The target is a response regulator from Sulfuricurvum sp., or possibly one domain of it.

Target sequence: MMRILIAEDEEYNQMVVQTMIELLYPEVEVLMVSNGAEALDKLKTEAFDLVLSDVDMPLMNGYELVSEVKALGLNVPMICVTAFAISGDKEKLLMHGFERYISKPIDMDDMKLILDPYLLPAGIE

Starting minibinder sequence: MSELERKFEAEFKRLFKAEFAHIMASGRKHFGRPISKKQERMLRRIARGQVGFDISKKKEAAARQ

Predicted structure:
């Protein structure tokens, strides 16, 4: 069973992201946390196949989270959710260690396109 | 209810109708057949969350001015 960790501090956005993933990937387990510090705690104690993180979060933001994951040597893929995807900002996100990004407002078509490679196991067509 | 609150409630209803129609169209595209009641409830929840976020940000901006 694939497990996704989602770090998002805004309750409406939590509702949207969790519901979209449950609808698109009904066999994926979702764990929702409200900041990077909670996300890091979970990553230290549990295994996940993917992390989806907002950048702007209290206590520990998304840039700080990806830096800590890298420092721990964890190989979990990290995907950013961001309010903008201008070329300069995209390069900054990727240089910090995010593999991909999803732009807000979140489009279900875009979410499926970006997440399918991570949440559909290899050899399933 | 204040006039400002009435304005945001009316805007929510208007935005939700449009967003729900959009999300339902996307859902039909992805599932390729009549959408189940469970799927429709989930799509409605998505639309409500998206509009709720937009309205909450507008309320915050109005409170600052």
């Amino acid at each position: 069973m694939m497990r996704i960790l989602i770090a998002e501090d805004e309750e409406y956005n939590q509702m949207v992201v969790q519901t979209m993933i449950e609808l698109l990937y009904p066999e994926v387990e979702v764990l929702m946390v409200s900041n990077g510090a909670e996300a890091l705690d979970k990553l230290k104690t549990e295994a996940f196949d993917l992390v989806l993180s907002d950048v702007d979060m209290p206590l520990m933001n998304g840039y700080e989270l990806v830096s800590e994951v890298k420092a721990l040597g964890l190989n979990v893929p990290m995907i950013c959710v961001t309010a903008f995807a201008i070329s300069g900002d995209k390069e900054k996100l990727l240089m910090h260690g995010f593999e991909r990004y999803i732009s807000k407002p979140i489009d279900m078509d875009d979410m499926k396109l970006i997440l399918d490679p991570y949440l559909l196991p290899a050899g399933i067509e | 209810m204040s006039e400002l609150e009435r304005k945001f409630e009316a805007e929510f209803k208007r935005l939700f109708k449009a967003e729900f129609a959009h999300i339902m169209a996307s859902g039909r595209k992805h599932f390729g057949r009549p959408i189940s009641k469970k799927q429709e409830r989930m799509l409605r929840r998505i639309a409500r969350g998206q509009v709720g976020f937009d309205i909450s940000k507008k309320k915050e901006a109005a409170a600052r001015q």

Every structure and binding outcome here is predicted; nothing comes from measurement.

The first design applies S26R/L43F/I46M to the starting sequence, and the modelled interface deteriorates sharply. Binder position 26 trades a hydrogen bond to target D109 for a salt bridge with target D107, while binder K29 loses its own bridge to D109. F43 keeps the leucine's contact with target L23 but not with M108, and M46 still lies against target T19 and M20. No one mutation can be blamed, and the start remains the parent sequence.

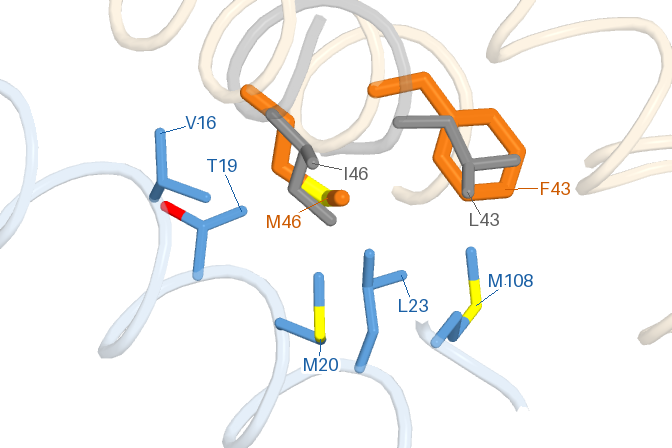
I46M and L43F, with old side chains in gray, new ones in orange, and target V16, T19, M20, L23 and M108 in blue. Here and below, any dashes link polar atoms that lie close in one sampled model; the discussion ignores those that don't recur across predictions.

With G27V/I46Y/G49K, the modelled interaction gets much weaker, and the binder can no longer be placed reliably. In the parent sequence, G27 grazes target M108, G49 grazes target Y12, M15 and V16, and I46 rests on target T19 and M20. All three replacements add bulk, so crowding is a plausible cause.

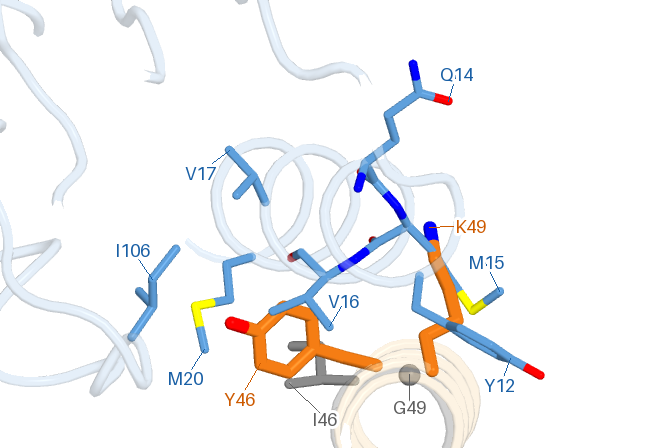
I46Y and G49K overlaid on the parent pose, with target Y12, M15, V16, M20 and I106.

I23V/F31W/Q50A makes the modelled interaction weaker. Binder position 23 stays at the fringe of target M108, and W31 reaches both target L23 and M108. A50, however, largely withdraws from target V16 and cannot make the glutamine's hydrogen bond to the backbone of target I106, a loss that may outweigh the tryptophan's added packing.

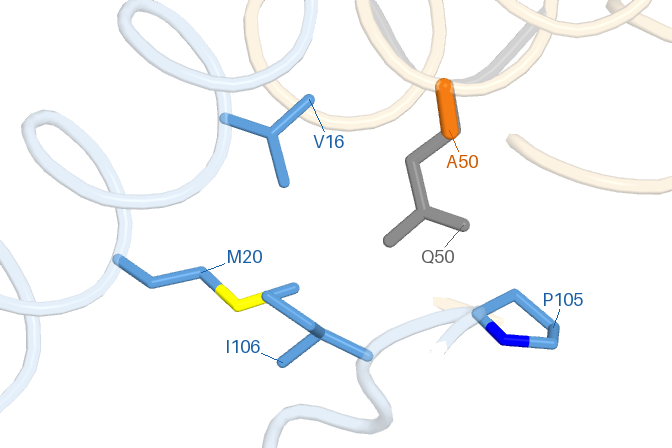
Q50A beside target V16, M20, P105 and I106.

Under R45I/G49V/G52I, the modelled interface deteriorates. V49 and I52 both settle against target Y12, with V49 also covering target M15 and V16. Meanwhile, I45 gives up the arginine's hold on target T19 and only brushes M15, and binder S56 leaves target Y12. Filling the space beside the glycines brings no net benefit in this combination.

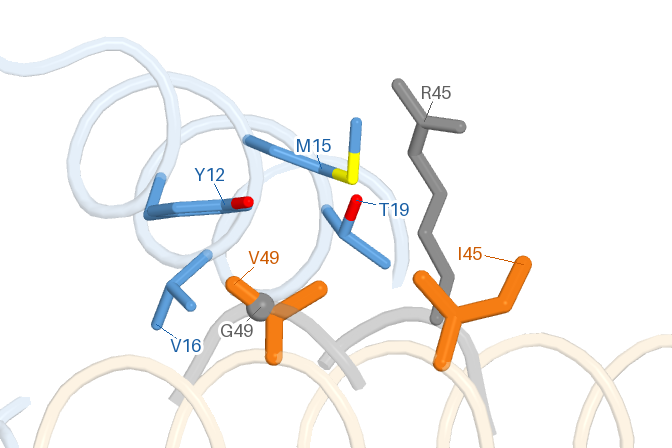
G49V and R45I beside target Y12, M15, V16 and T19.

The single mutation F31R leaves the modelled interaction far weaker, with no dependable binding geometry. Binder F31 sits against target L23, and a charged side chain probably suits that hydrophobic contact poorly.

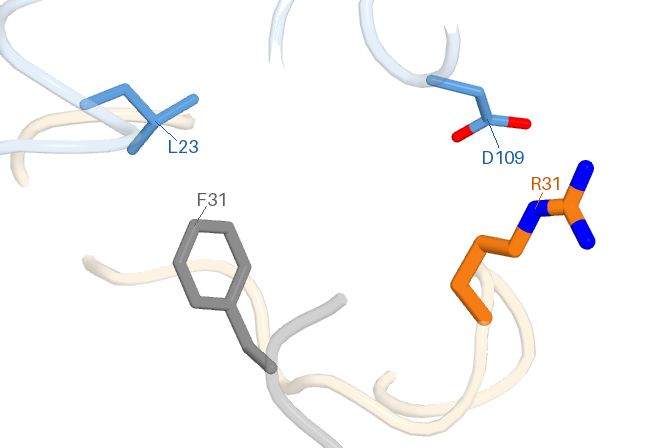
F31R overlaid on the parent pose, with target L23 and D109.

Next comes R45K/G49P/F53Q, and the modelled interface deteriorates severely, leaving the binder's placement uncertain. Proline at 49 could disrupt the binder's second helix, while glutamine at 53 removes the ring that lies on target E10, Y12 and N13. Neither effect can be separated from the change at 45.

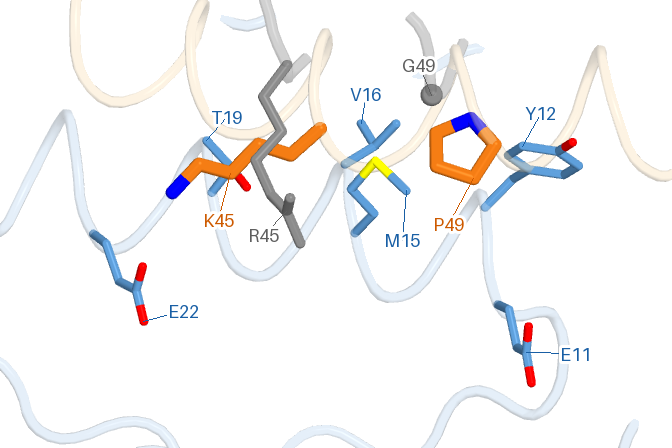
R45K and G49P overlaid on the parent pose, with target E11, Y12, M15, V16, T19 and E22.

When I46M is made alone, the modelled interaction gets much weaker and no convincing complex forms. The patch at target T19 and M20 seems to need isoleucine's compact, branched shape, which a longer, flexible methionine lacks despite being hydrophobic. This mutation could also account for the first design's decline.

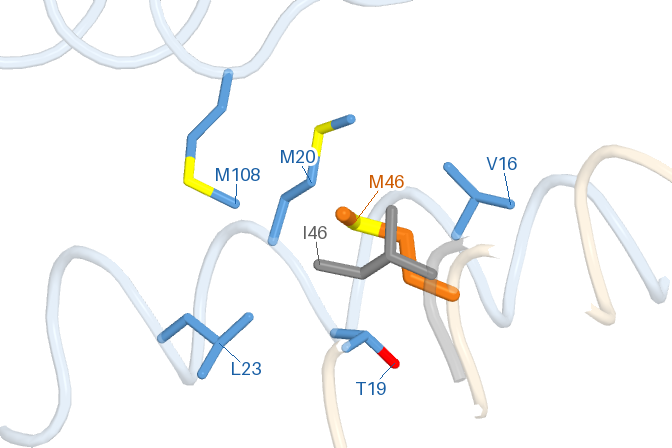
I46M beside target V16, T19, M20, L23 and M108.

S26Q/Q39M/Q50D causes the modelled interface to deteriorate greatly, again without a trustworthy pose. In the parent sequence, S26 bonds to target D109, Q39 rests on target L23, and Q50 bonds to the backbone of target I106. Aspartate lacks glutamine's hydrogen-bond donor and would put a charge near target V16, which makes it a suspect, though an unproven one.

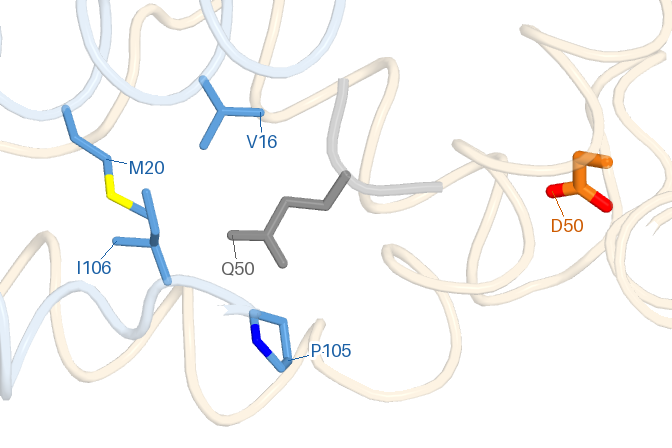
Q50D overlaid on the parent pose, with target V16, M20, P105 and I106.

With K29S, the modelled interaction becomes far weaker, and the binder has no well-defined position. Serine is short and neutral, so it cannot replace the lysine's salt bridge with target D109. That pairing may help locate the first helix in this parent sequence, although serine is also less favorable in helices.

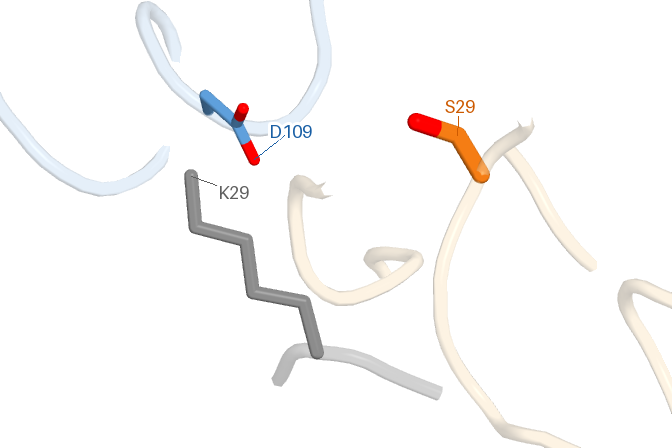
K29S overlaid on the parent pose, with target D109.

M42F makes the modelled interface deteriorate markedly. Phenylalanine meets target T19, E22 and L23 just as methionine does, so the contacts do not explain the result.

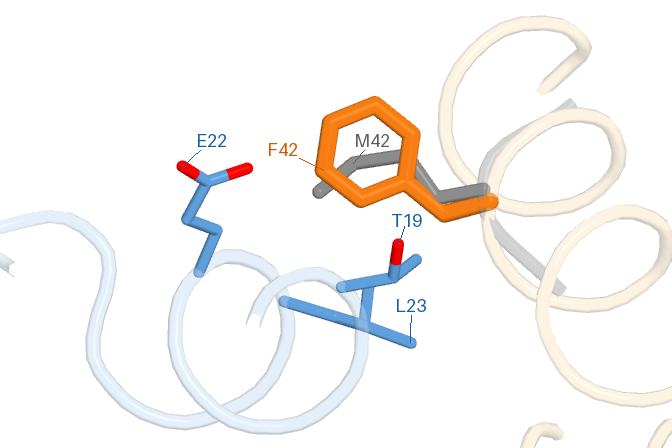
M42F beside target T19, E22 and L23.

With F53W, the modelled interface improves. Tryptophan retains the phenylalanine's contacts with target E10, Y12 and N13 and extends to target P105. The larger ring system probably helps by spanning from the target helix to the proline's loop, since proline packs well against aromatic faces. F53W joins the parent sequence.

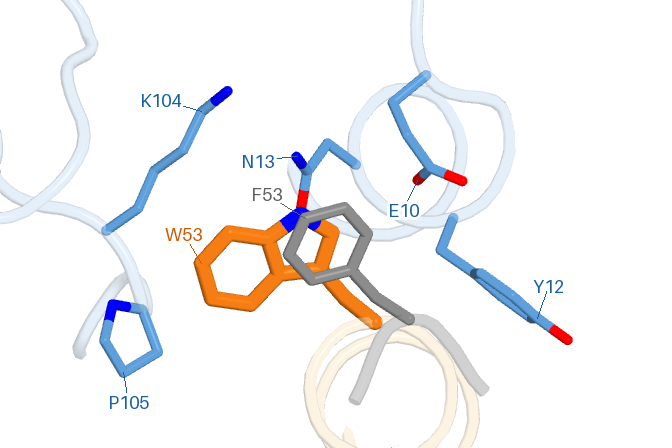
F53W beside target E10, Y12, N13, K104 and P105.

Adding I23M makes the modelled interaction stronger. Both side chains lie against target M108, but the surroundings adjust: binder H30 now meets M108 too, W53 reaches target A83, and S26 loses its hydrogen bond to target D109. Methionine's flexibility may let the binder seat more closely. I23M is carried forward with F53W.

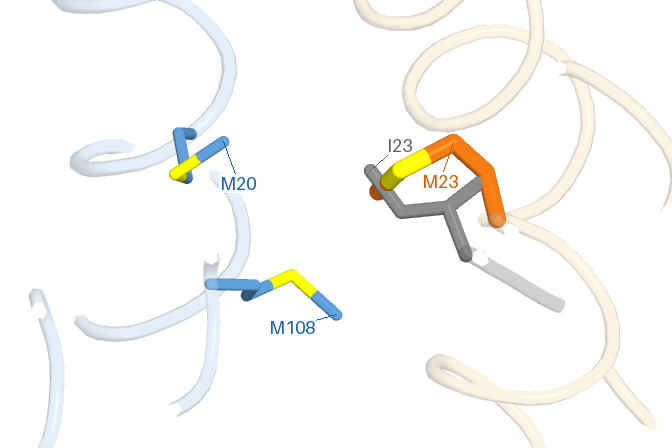
Binder I23M beside target M20 and M108.

On this parent sequence, F31L makes the modelled interaction much weaker. Leucine only skims target L23, where phenylalanine sits snugly, and the binder shifts. Binder H22 and S26 gain hydrogen bonds to target D107 and D109, respectively, but binder M23 and H30 leave target M108, and M42 leaves target T19. The new polar contacts apparently do not repay the lost packing.

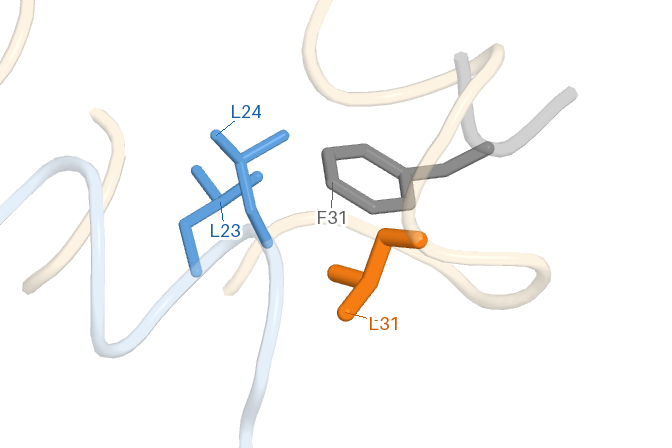
F31L beside target L23 and L24.

In the G27Y/G52V/W53Q design, the modelled interface deteriorates steeply. Q53 contacts only target Y12, abandoning the tryptophan's spread over target E10, N13, A83 and K104. V52 also meets Y12, while Y27 scarcely engages target M108 and binder M23 and H30 pull away from it. Losing the tryptophan is probably costly, but the disturbed first helix may contribute.

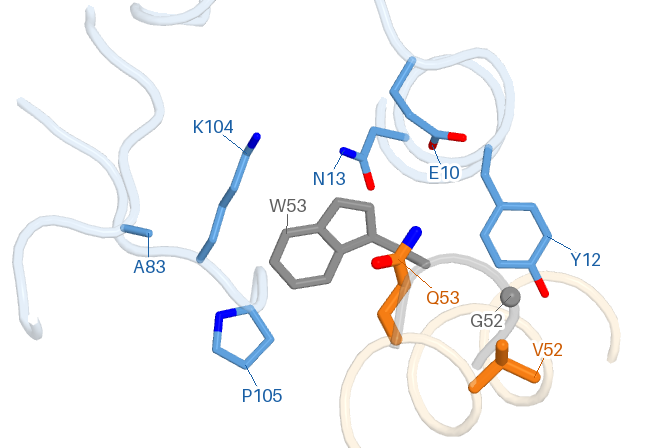
W53Q and G52V beside target E10, Y12, N13, A83, K104 and P105.

R45K on its own leaves the modelled interaction essentially unchanged. Lysine lies along target M15 and T19 as arginine does, though binder W53 slips off target A83. Arginine's particular head group appears unnecessary here. The parent sequence keeps R45.

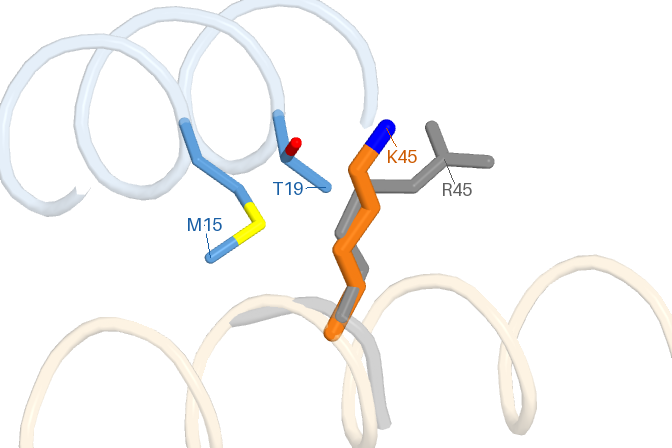
R45K beside target M15 and T19.

The modelled interface holds about steady with S26Y. Tyrosine turns a glancing contact with target M108 into real packing, and binder I46 reaches M108 as well. In exchange, binder H30 leaves that methionine, and both K29 and H30 lose their polar links to target D109. Gains and losses seem to cancel, and the mutation is not kept.

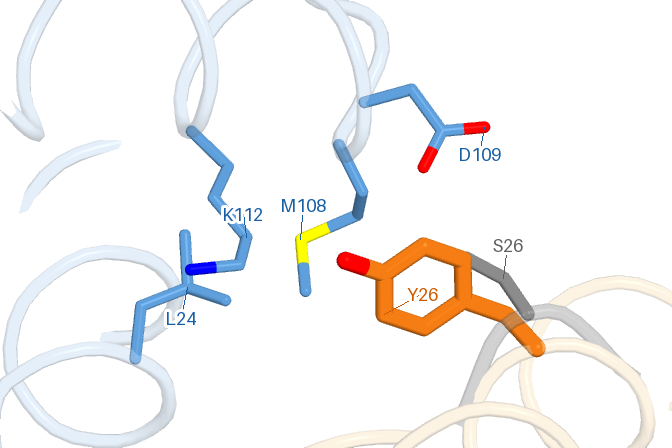
S26Y beside target L24, M108, D109 and K112.

With F31L/Q50N/D54V, the modelled interaction gets stronger. N50 preserves the contact with target V16 and the hydrogen bond to the backbone of I106, and adds target P105. V54 also rests on P105, replacing an aspartate with no stable partner. Binder H22 and W53 gain hydrogen bonds to target D107 and E10, respectively, and S26 meets target M108, while K29 loses its salt bridge.

Here L31 stays against target L23, unlike when it is introduced alone. Closer packing around target P105 may hold the binder in a pose that accommodates leucine, though the contributions of N50 and V54 cannot be told apart. All three mutations enter the parent sequence.

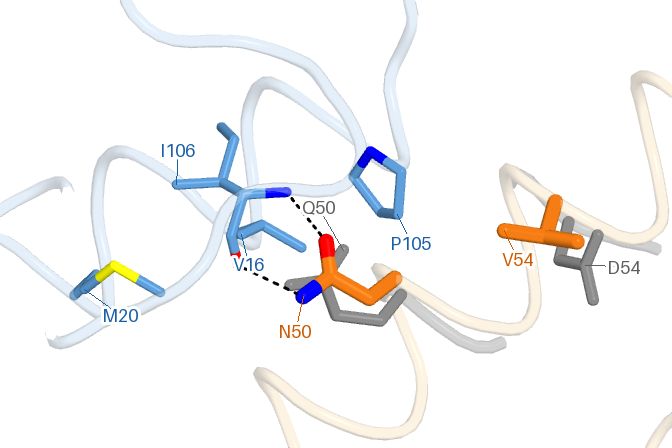
Q50N and D54V beside target V16, M20, P105 and I106.

After R45V, the modelled interaction is about as strong as before. Valine touches target M15 and T19, whereas arginine in this parent sequence touches only M15, and binder S56 loses target Y12. Position 45 appears not to need a charge in this setting, but with no clear gain, R45 stays.

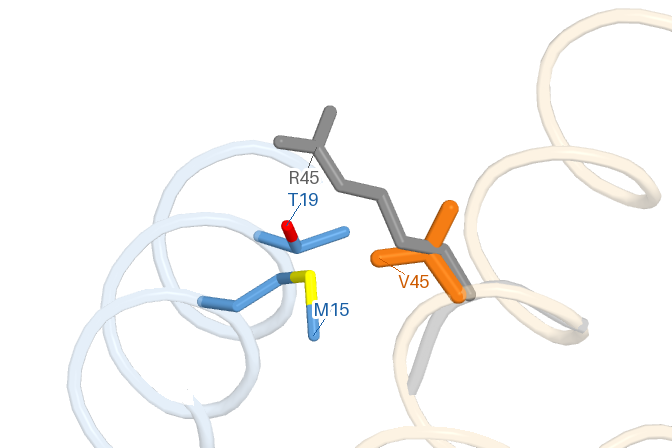
R45V beside target M15 and T19.

H30Y produces no appreciable change in the modelled interface. Tyrosine keeps the histidine's hydrogen bond to target D109 and its packing with M108 and K112, and also reaches target L24. Binder K29 regains its salt bridge with D109. The contacts do not reveal why these additions bring no benefit, and H30 is retained.

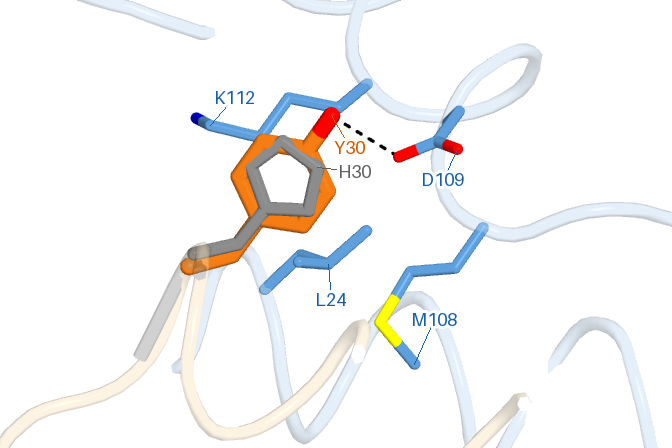
H30Y beside target L24, M108, D109 and K112.

The best design in the series carries I23M/F31L/Q50N/F53W/D54V. Its modelled interaction is far stronger than that of the start, and its interface is predicted with confidence.

Final sequence: MSELERKFEAEFKRLFKAEFAHMMASGRKHLGRPISKKQERMLRRIARGNVGWVISKKKEAAARQ

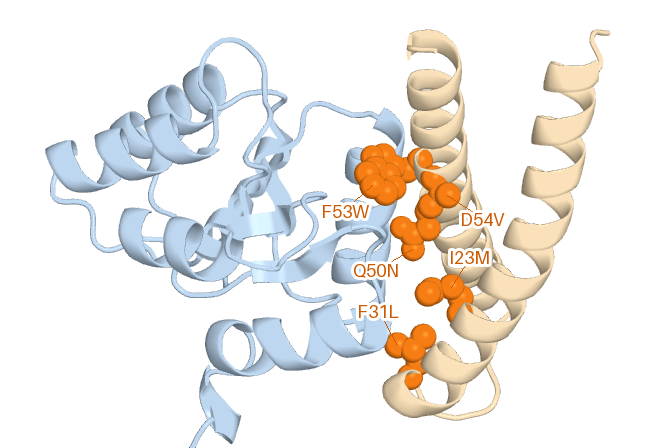
The whole final complex, with the target in pale blue, the binder in pale orange, and side chains that differ from the start as orange spheres.

The predictions favor a binder that covers target T19, M20, L23 and M108 with closely fitted hydrophobic side chains: isoleucine at 46, methionine at 42 and 23, and leucine at 43. Position 31 suits a hydrophobic residue against target L23, with leucine succeeding only alongside N50 and V54. Around target P105, they favor tryptophan at 53, an amide at 50 that bonds to the backbone of target I106 and, in the combination tested, valine at 54. Hydrogen-bonding side chains at binder 22 and 30 complement target D107 and D109, while position 45 accepts arginine, lysine or valine.

The same predictions argue against I46M, M42F and F31R, each damaging on its own. K29S is also disfavored, even though the best design does without the lysine's salt bridge. Replacing binder glycines 27, 49 or 52, or removing the amide at 50 or the ring at 53, fares poorly too, though only combined mutations test these. Added contacts alone are an unreliable guide, and the modelled interface improves when they come with the central packing and the backbone hydrogen bond intact.